Our target is an HD domain-containing protein from Bacillota, possibly a single domain of it. The site is a mostly helical surface, where hydrophobic patches lie among charged side chains and short loops. Every structure and outcome here is a computational prediction, and none comes from an assay.

The target: MDCLQKIWEHPLYQEHYRKLQKLERERELCCHTLEHFLDVARLTYIYALEEGLSVSRKVIYAAGLLHDIGKDLQYTDGIPHEESSAQIAARILPDCEVSREEQEIIVDLILTHRKKKKACKARLNELFYKADKGSRNCLICPASSQCSWSDEKKNLKIHY

The starting minibinder, 93 residues long: SINLTLYIRWWYKLKKNEPKKFKKLKKLFKKARKTGKKKDIEKFVEYLKKLMKEYGLDVKGLDTKKLVDDLYDYFNGGTPKSFVLAMVVPFLN

The two are predicted to dock like this:
């Protein structure tokens, strides 16, 4: 079974994904769905290819799938979701035929994805941060009034 | 074994509310990683276990000997375990 499919089907992934979907729907928040996770992965990989960066597609997509998975615990417990997502990922990835080195890169991408200053440590981390911010379509977001992002942070213009 | 959600909650509360104890835990971990000696690993695990008990996390499912052995193996290039990796990640930052 493909590594990415193993991550998606993992019982802990499904548990946190289900809880996340329920919480965001019930609270009428900007939904962090599989579509968003895959958009972040695709955009990161596009940026990496444009720069000729030698990167693993597997690593990028695994990070995309996992980077917001612990956001349910941010809503319920106030835990910064890059931290809870990293801990959930660290539990899931060993079950998914992901090497030790790959696991460390994926977890590091997750831990650094929320702050530009932390993402500056390496080019792939910067691209993942950029992709995460750039993937959100704020122009048609039904949750705009409840969004914690300022207008400056929101993607209110179409761009590459 | 320890429930992942309870562990994540415990970890966050410790880091937020007990920064001096969290700092001591990190210091013991970093020394154990640096030396690779079982004695230093045992000191880290014993303090970790003490903090888990103090803040109401059930440690009866925690195999202390297995955790010491898993950390020893990890520090010497062995295959990581899921709990070992989860504990290592916060300390590497």

The binder meets this site with its first helix and with a stretch running from helix 4 through a loop into helix 5. We compare each trial with the best design so far, which we call the reference.

## Trial 1: positions 8 and 85

Predicted affinity after Ile8 to Tyr and Leu85 to Glu stands far below that of the reference. No reliable pose emerges. Ile8 originally rests against the target's Leu73, Ser84 and Gln87, and Leu85 against its Ala90 and Gln103. Added bulk at the first spot or a charge at the second could be responsible.

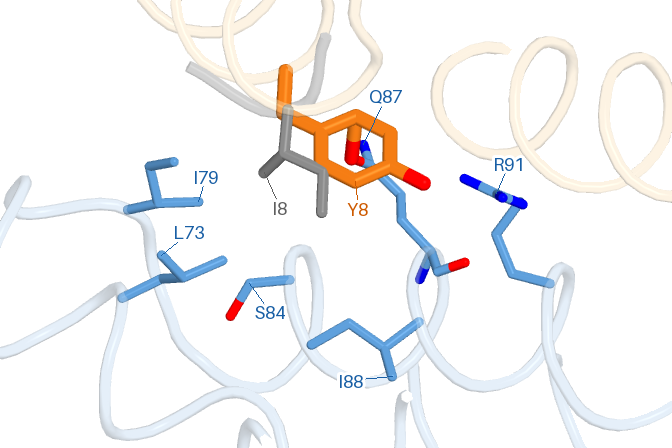
Ile8 to Tyr near target Leu73, Ser84 and Gln87, with the old side chain gray, the new one orange and target residues blue. In every panel, a dashed line is a polar contact in that particular model; the description keeps to bonds found in a majority of the models.

## Trial 2: positions 74 and 89

Tyr74 to Gln with Val89 to Glu greatly weakens predicted binding, and the binder's placement becomes uncertain. In the reference, Tyr74 lies against target Arg100 and hydrogen-bonds to Glu104, while Val89 covers target Val107 and Leu111. A carboxylate probably suits that greasy patch poorly, though losing the ring may matter too.

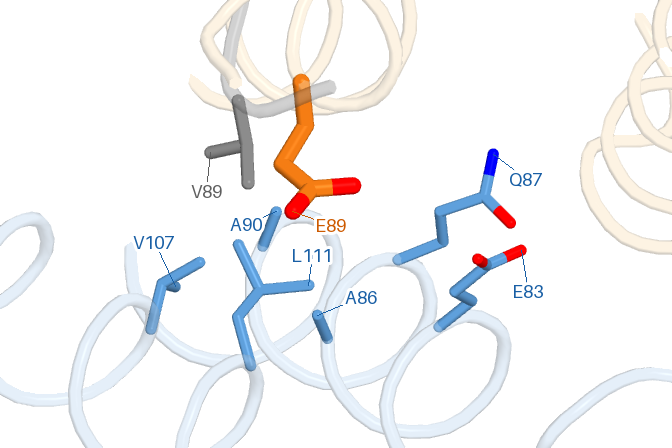
Val89 to Glu, laid onto the earlier pose, near target Val107 and Leu111.

## Trial 3: positions 12 and 74

Modelled binding after Tyr12 to Glu and Tyr74 to Glu is worse than that of the reference, with no dependable pose. Tyr12 normally lies along the target's Gly78, Ile79 and Pro80, hydrogen-bonding to the Gly78 backbone. We remove two rings at once and put negative charge into acidic surroundings, so either mutation could contribute.

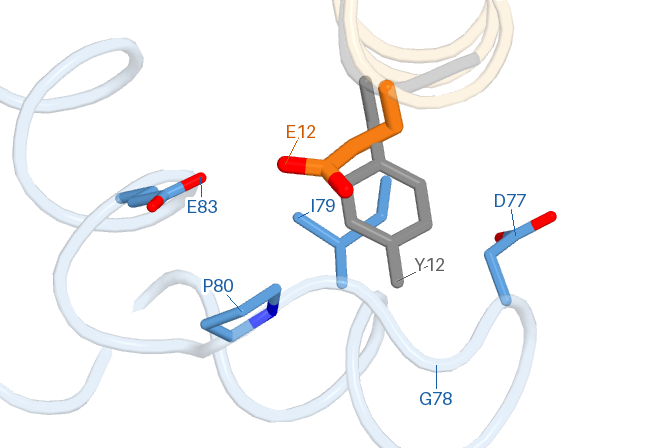
Tyr12 to Glu, laid onto the earlier pose, beside target Gly78, Ile79 and Pro80.

## Trial 4: position 12

Note that Tyr12 to Ile is expected to weaken the complex severely. This mutation alone leaves the pose unresolved. Isoleucine is hydrophobic, but it has neither a flat ring to lay on the target's loop nor a hydroxyl to reach its backbone. We can infer that hydrophobicity is not enough here.

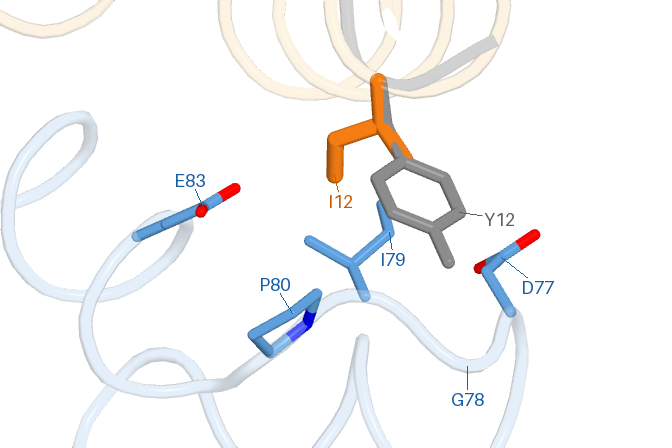
Tyr12 to Ile, laid onto the earlier pose, beside target Gly78, Ile79 and Pro80.

## Trial 5: positions 4 and 8

Computed affinity after Leu4 to Ile and Ile8 to Phe falls far below the reference. Leu4 starts against target Ile88 and Arg91, but the variant has no trustworthy pose to inspect. Both variants with a ring at position 8 fare badly, which suggests limited room, although neither isolates that mutation.

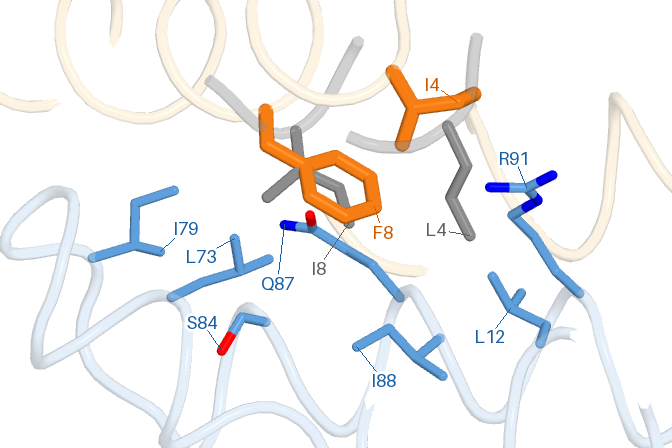
Leu4 to Ile and Ile8 to Phe near target Leu12, Leu73, Gln87, Ile88 and Arg91.

## Trial 6: position 86

Ala86 to Gly has essentially no effect on predicted binding, and we keep the reference. Both residues only graze the target's Gln87 and Ala90, so the methyl group apparently contributes little in this pose.

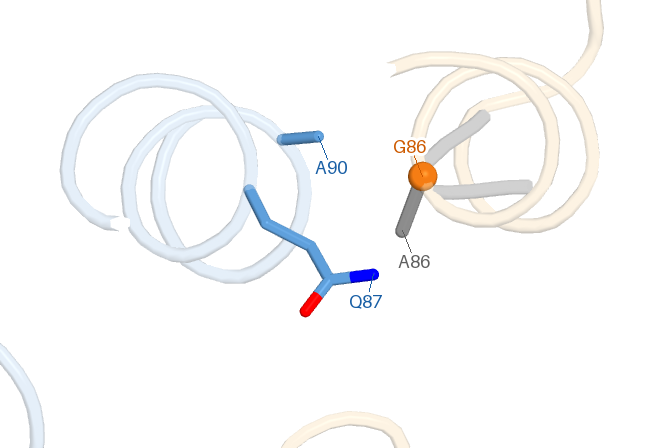
Ala86 to Gly near target Gln87 and Ala90.

## Trial 7: positions 4 and 12

Predicted binding after Leu4 to Lys and Tyr12 to Arg is much worse than that of the reference. Again we get no credible pose. Lysine would bring positive charge close to target Arg91, and arginine gives up the tyrosine ring that fits against the target's loop. Either could explain the loss.

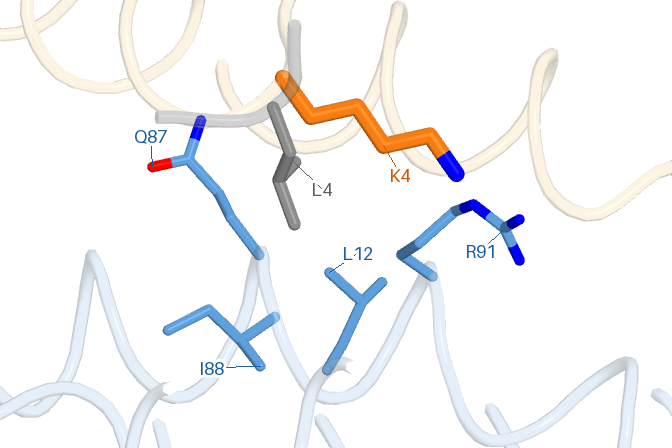
Leu4 to Lys, laid onto the earlier pose, near target Ile88 and Arg91.

## Trial 8: position 11

Trp11 to Phe is expected to strengthen the complex, and it becomes our reference. Either ring merely brushes target Gln87, but the pose shifts. The binder's Thr79 replaces its Pro80 against target Arg100, its Met87 meets target Gln87, and its Phe91 meets target Glu83. Perhaps the smaller ring lets the binder settle differently.

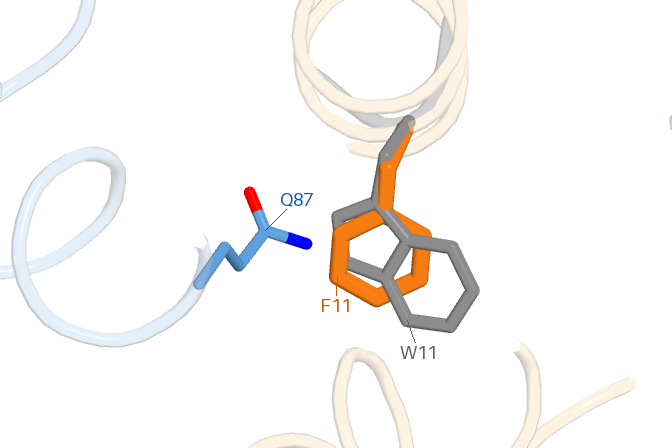
Trp11 to Phe beside target Gln87.

## Trial 9: positions 8 and 86

Modelled affinity after Ile8 to Val and Ala86 to Asp stands far below that of the new reference, and no convincing pose remains. Ile8 by now also touches target Ile88, and valine may underfill its spot. Aspartate, meanwhile, would put a charge by the target's nonpolar Ala90. We cannot separate the two effects.

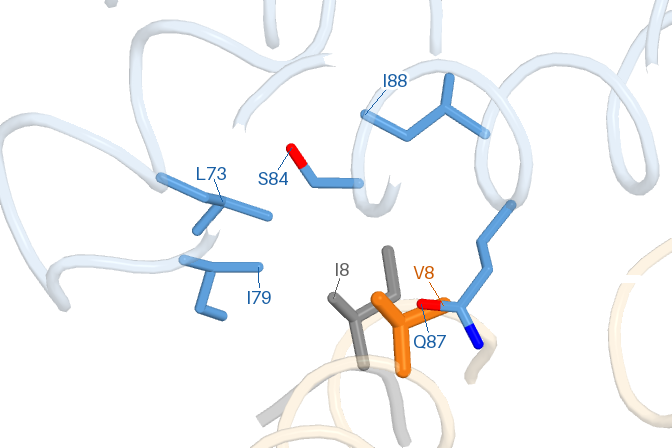
Ile8 to Val, laid onto the earlier pose, near target Leu73, Ser84, Gln87 and Ile88.

## Trial 10: positions 3 and 75

Asn3 to Ser with Phe75 to Leu improves predicted binding, and we carry both forward. Neither position touches the target steadily, before or after, so the effect is presumably indirect. The pose moves again: binder Tyr74 hydrogen-bonds to target Glu104, and binder Pro80 sits against Arg100 and Gln103. The binder's Phe83, Met87 and Phe91 lose their contacts with target Arg91, Gln87 and Glu83.

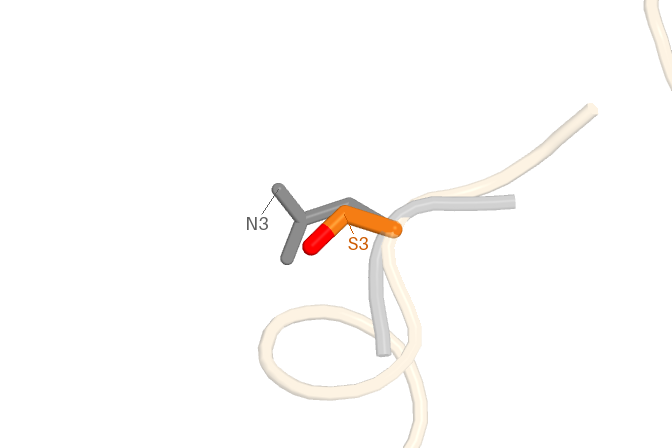
Asn3 to Ser, with no target residue close enough to draw.

## Trial 11: position 66

Computed binding after Lys66 to Glu is far worse than that of the reference. Neither side chain, here on helix 4, holds a lasting contact with the target. Elsewhere, binder Tyr12 loses its packing against target Gly78, and binder Pro80 leaves Gln103. The contacts do not tell us why this charge reversal reaches so far.

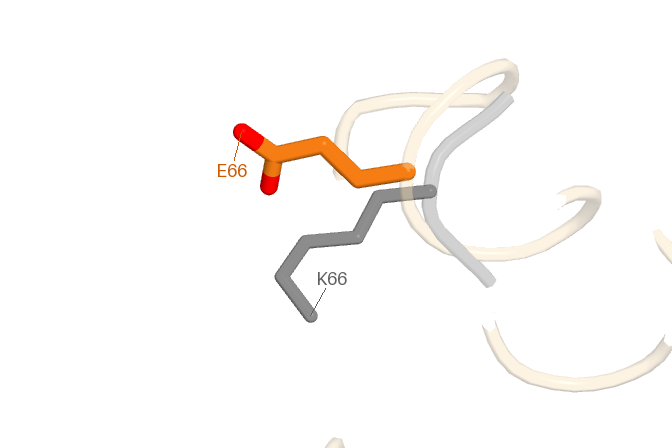
Lys66 to Glu, with no target residue close enough to draw.

## Trial 12: positions 89 and 92

Note that Val89 to Ser with Leu92 to Lys is expected to weaken the complex. Valine sits against the target's Ala86, Gln87 and Leu111, which serine only skims. Leu92 just grazes Leu111, whereas lysine forms a salt bridge with target Glu104 and rests on Val107. The binder's Ala86 also loses a backbone hydrogen bond to target Gln87. The new salt bridge seemingly cannot repay these losses.

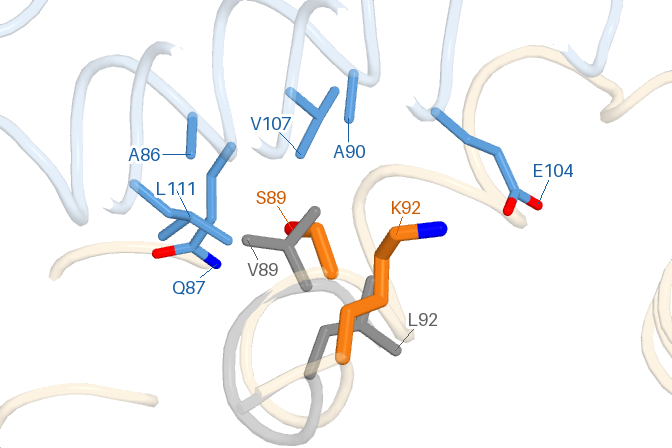
Val89 to Ser and Leu92 to Lys near target Gln87, Glu104, Val107 and Leu111.

## Trial 13: position 77

Predicted affinity after Gly77 to Lys stands below that of the reference. Both residues make only glancing contact with target Arg100, so the contacts offer no explanation. The binder's loop may need glycine's flexibility, or lysine may be repelled by the arginine.

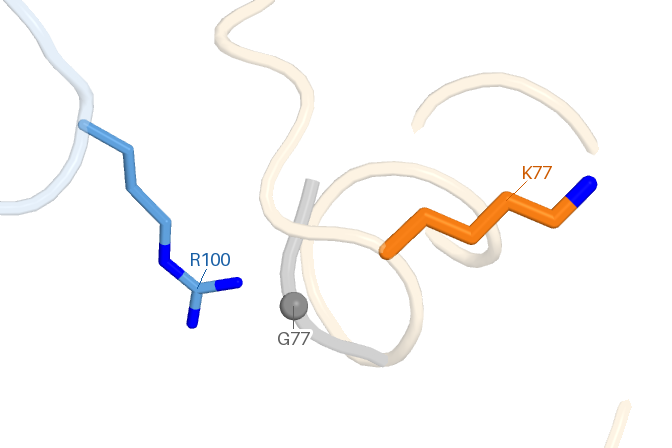
Gly77 to Lys beside target Arg100.

## Trial 14: position 85

Leu85 to Ile sharply weakens modelled binding. Leucine nestles against target Ala90, while isoleucine hardly reaches it. Binder Tyr74 also loses its hydrogen bond to Glu104, and binder Val89 comes off Leu111. These side chains are isomers, so shape is the likely issue: branching next to the backbone may unseat helix 5.

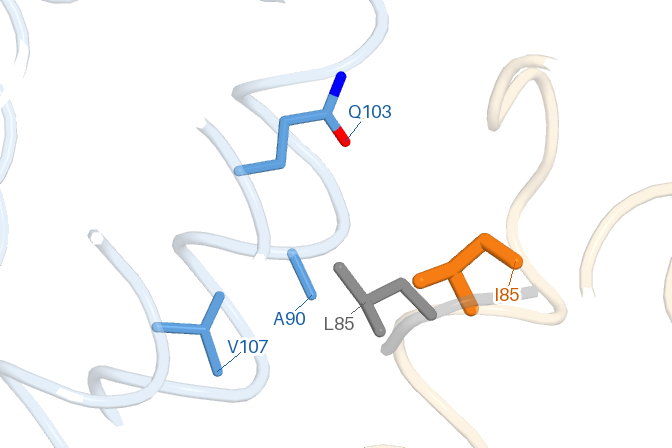
Leu85 to Ile near target Ala90, Gln103 and Val107.

## Trial 15: positions 4 and 86

Predicted binding after Leu4 to Ile and Ala86 to Val is better than that of the reference, and we adopt both. Position 4 trades target Ile88 for Leu12 while keeping Arg91. Val86 retains alanine's backbone hydrogen bond to target Gln87 and its packing against Ala90 and Arg91, and binder Leu92 now settles onto Leu111. Snugger hydrophobic packing is plausible, but we cannot credit either mutation alone. Ile4 also appeared in trial 5, which casts more suspicion on Phe8, albeit in a different background.

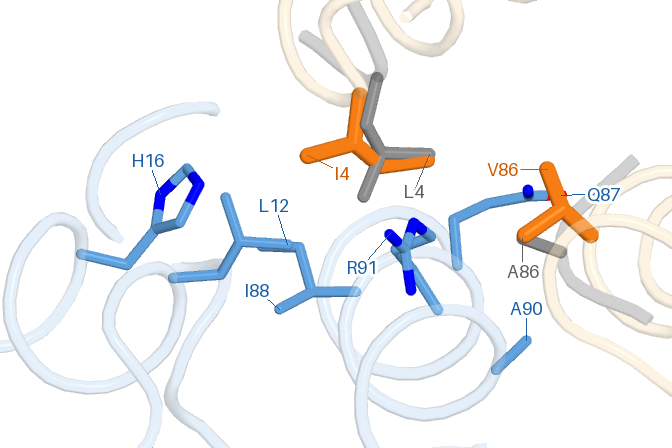
Leu4 to Ile and Ala86 to Val near target Leu12, Gln87, Ala90 and Arg91.

## Trial 16: positions 74 and 89

Tyr74 to His with Val89 to His is expected to weaken the complex greatly. His74 keeps a backbone hydrogen bond to target Arg100, but loses the packing there and the bond to Glu104. His89 keeps only Leu111 of valine's three target partners. Binder Val86 also loses its bond to Gln87, and Leu92 leaves Leu111. Histidine seems too short for the first position and too polar or bulky for the second.

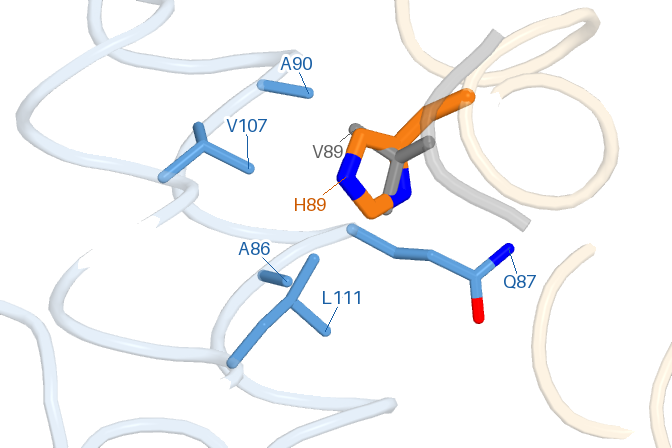
Val89 to His near target Ala86, Gln87 and Leu111.

## Trial 17: positions 74 and 80

Computed affinity after Tyr74 to Phe and Pro80 to Asp lies far below the reference. Phenylalanine stays on target Arg100 but has no hydroxyl for Glu104. Aspartate trades proline's packing on Arg100 and Gln103 for contact with target Ser99 and a backbone hydrogen bond to Gln103. Binder Val89 gains Val107, but binder Gly78 and Val86 lose their backbone bonds to the target, and Leu92 slips off Leu111. The missing hydroxyl and a less rigid loop may both contribute.

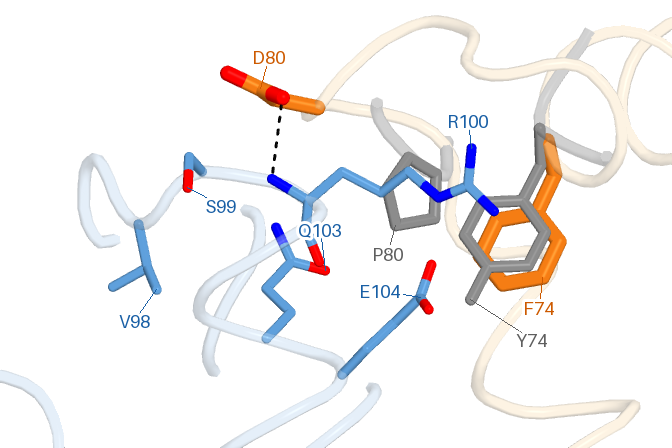
Tyr74 to Phe and Pro80 to Asp near target Ser99, Arg100, Gln103 and Glu104, with the old binder laid onto the new pose.

## Trial 18: positions 77 and 79

Gly77 to Lys with Thr79 to Leu greatly weakens predicted binding. Both positions lose their light touches on the target, around Arg100. Binder Val89 again gains Val107, while Gly78 and Val86 lose their backbone bonds and Leu92 its packing. Lys77 was already unfavorable alone in an earlier reference, and Leu79 may disturb the loop further.

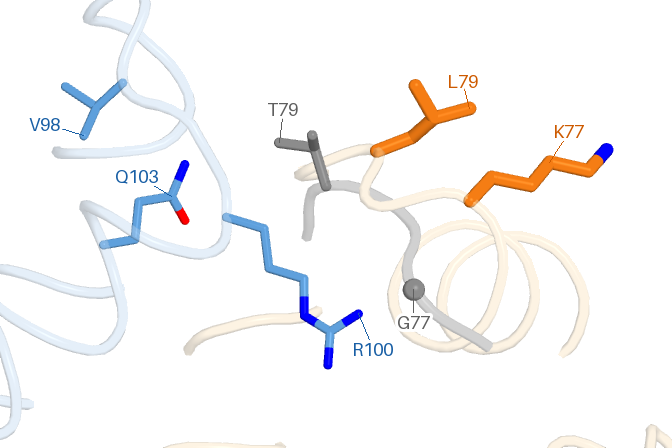
Gly77 to Lys and Thr79 to Leu near target Val98, Arg100 and Gln103.

## The resulting design

Our best design comes from trial 15 and carries Asn3 to Ser, Leu4 to Ile, Trp11 to Phe, Phe75 to Leu and Ala86 to Val. It is predicted to bind far better than the start, with a confidently modelled interface.

Its sequence: SISITLYIRWFYKLKKNEPKKFKKLKKLFKKARKTGKKKDIEKFVEYLKKLMKEYGLDVKGLDTKKLVDDLYDYLNGGTPKSFVLVMVVPFLN

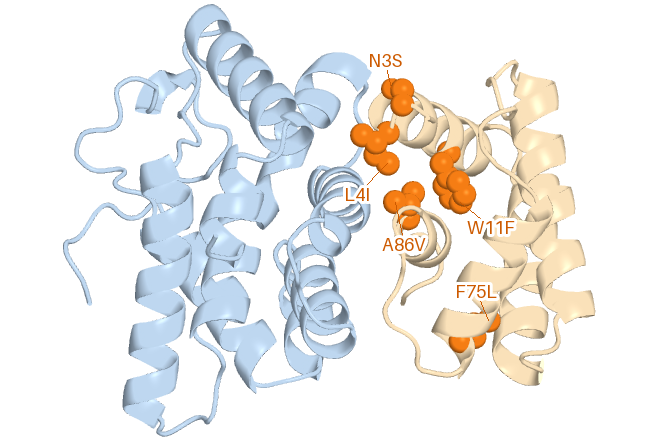
The whole final complex, with the target pale blue, the binder pale orange and side chains that differ from the start as orange spheres.

So what does this target want? On the binder's first helix, the predictions favor aliphatic residues at 4 and 8, and tyrosine at 12 against the target's Gly78 to Pro80 loop. Binder Arg9 and Lys15 form salt bridges with target Asp77 and Glu83, though no trial tests them.

Around target Arg100 and Glu104, the predictions favor Tyr74 and a binder loop that keeps Gly77, Gly78 and Pro80. Across the target's Ala90 and Leu111, they favor hydrophobic side chains of particular shapes: Leu85, Val86, Val89 and Leu92. At the margins and beyond, they favor Phe11, Lys66, and Ser3 paired with Leu75.

They argue against replacing either interface tyrosine, resizing position 8, using isoleucine at 85, or putting polar groups on the hydrophobic patches. Much of that evidence comes from paired mutations, so the firmest predicted preferences are those tested singly: Phe11, Tyr12, Lys66, Gly77 and Leu85.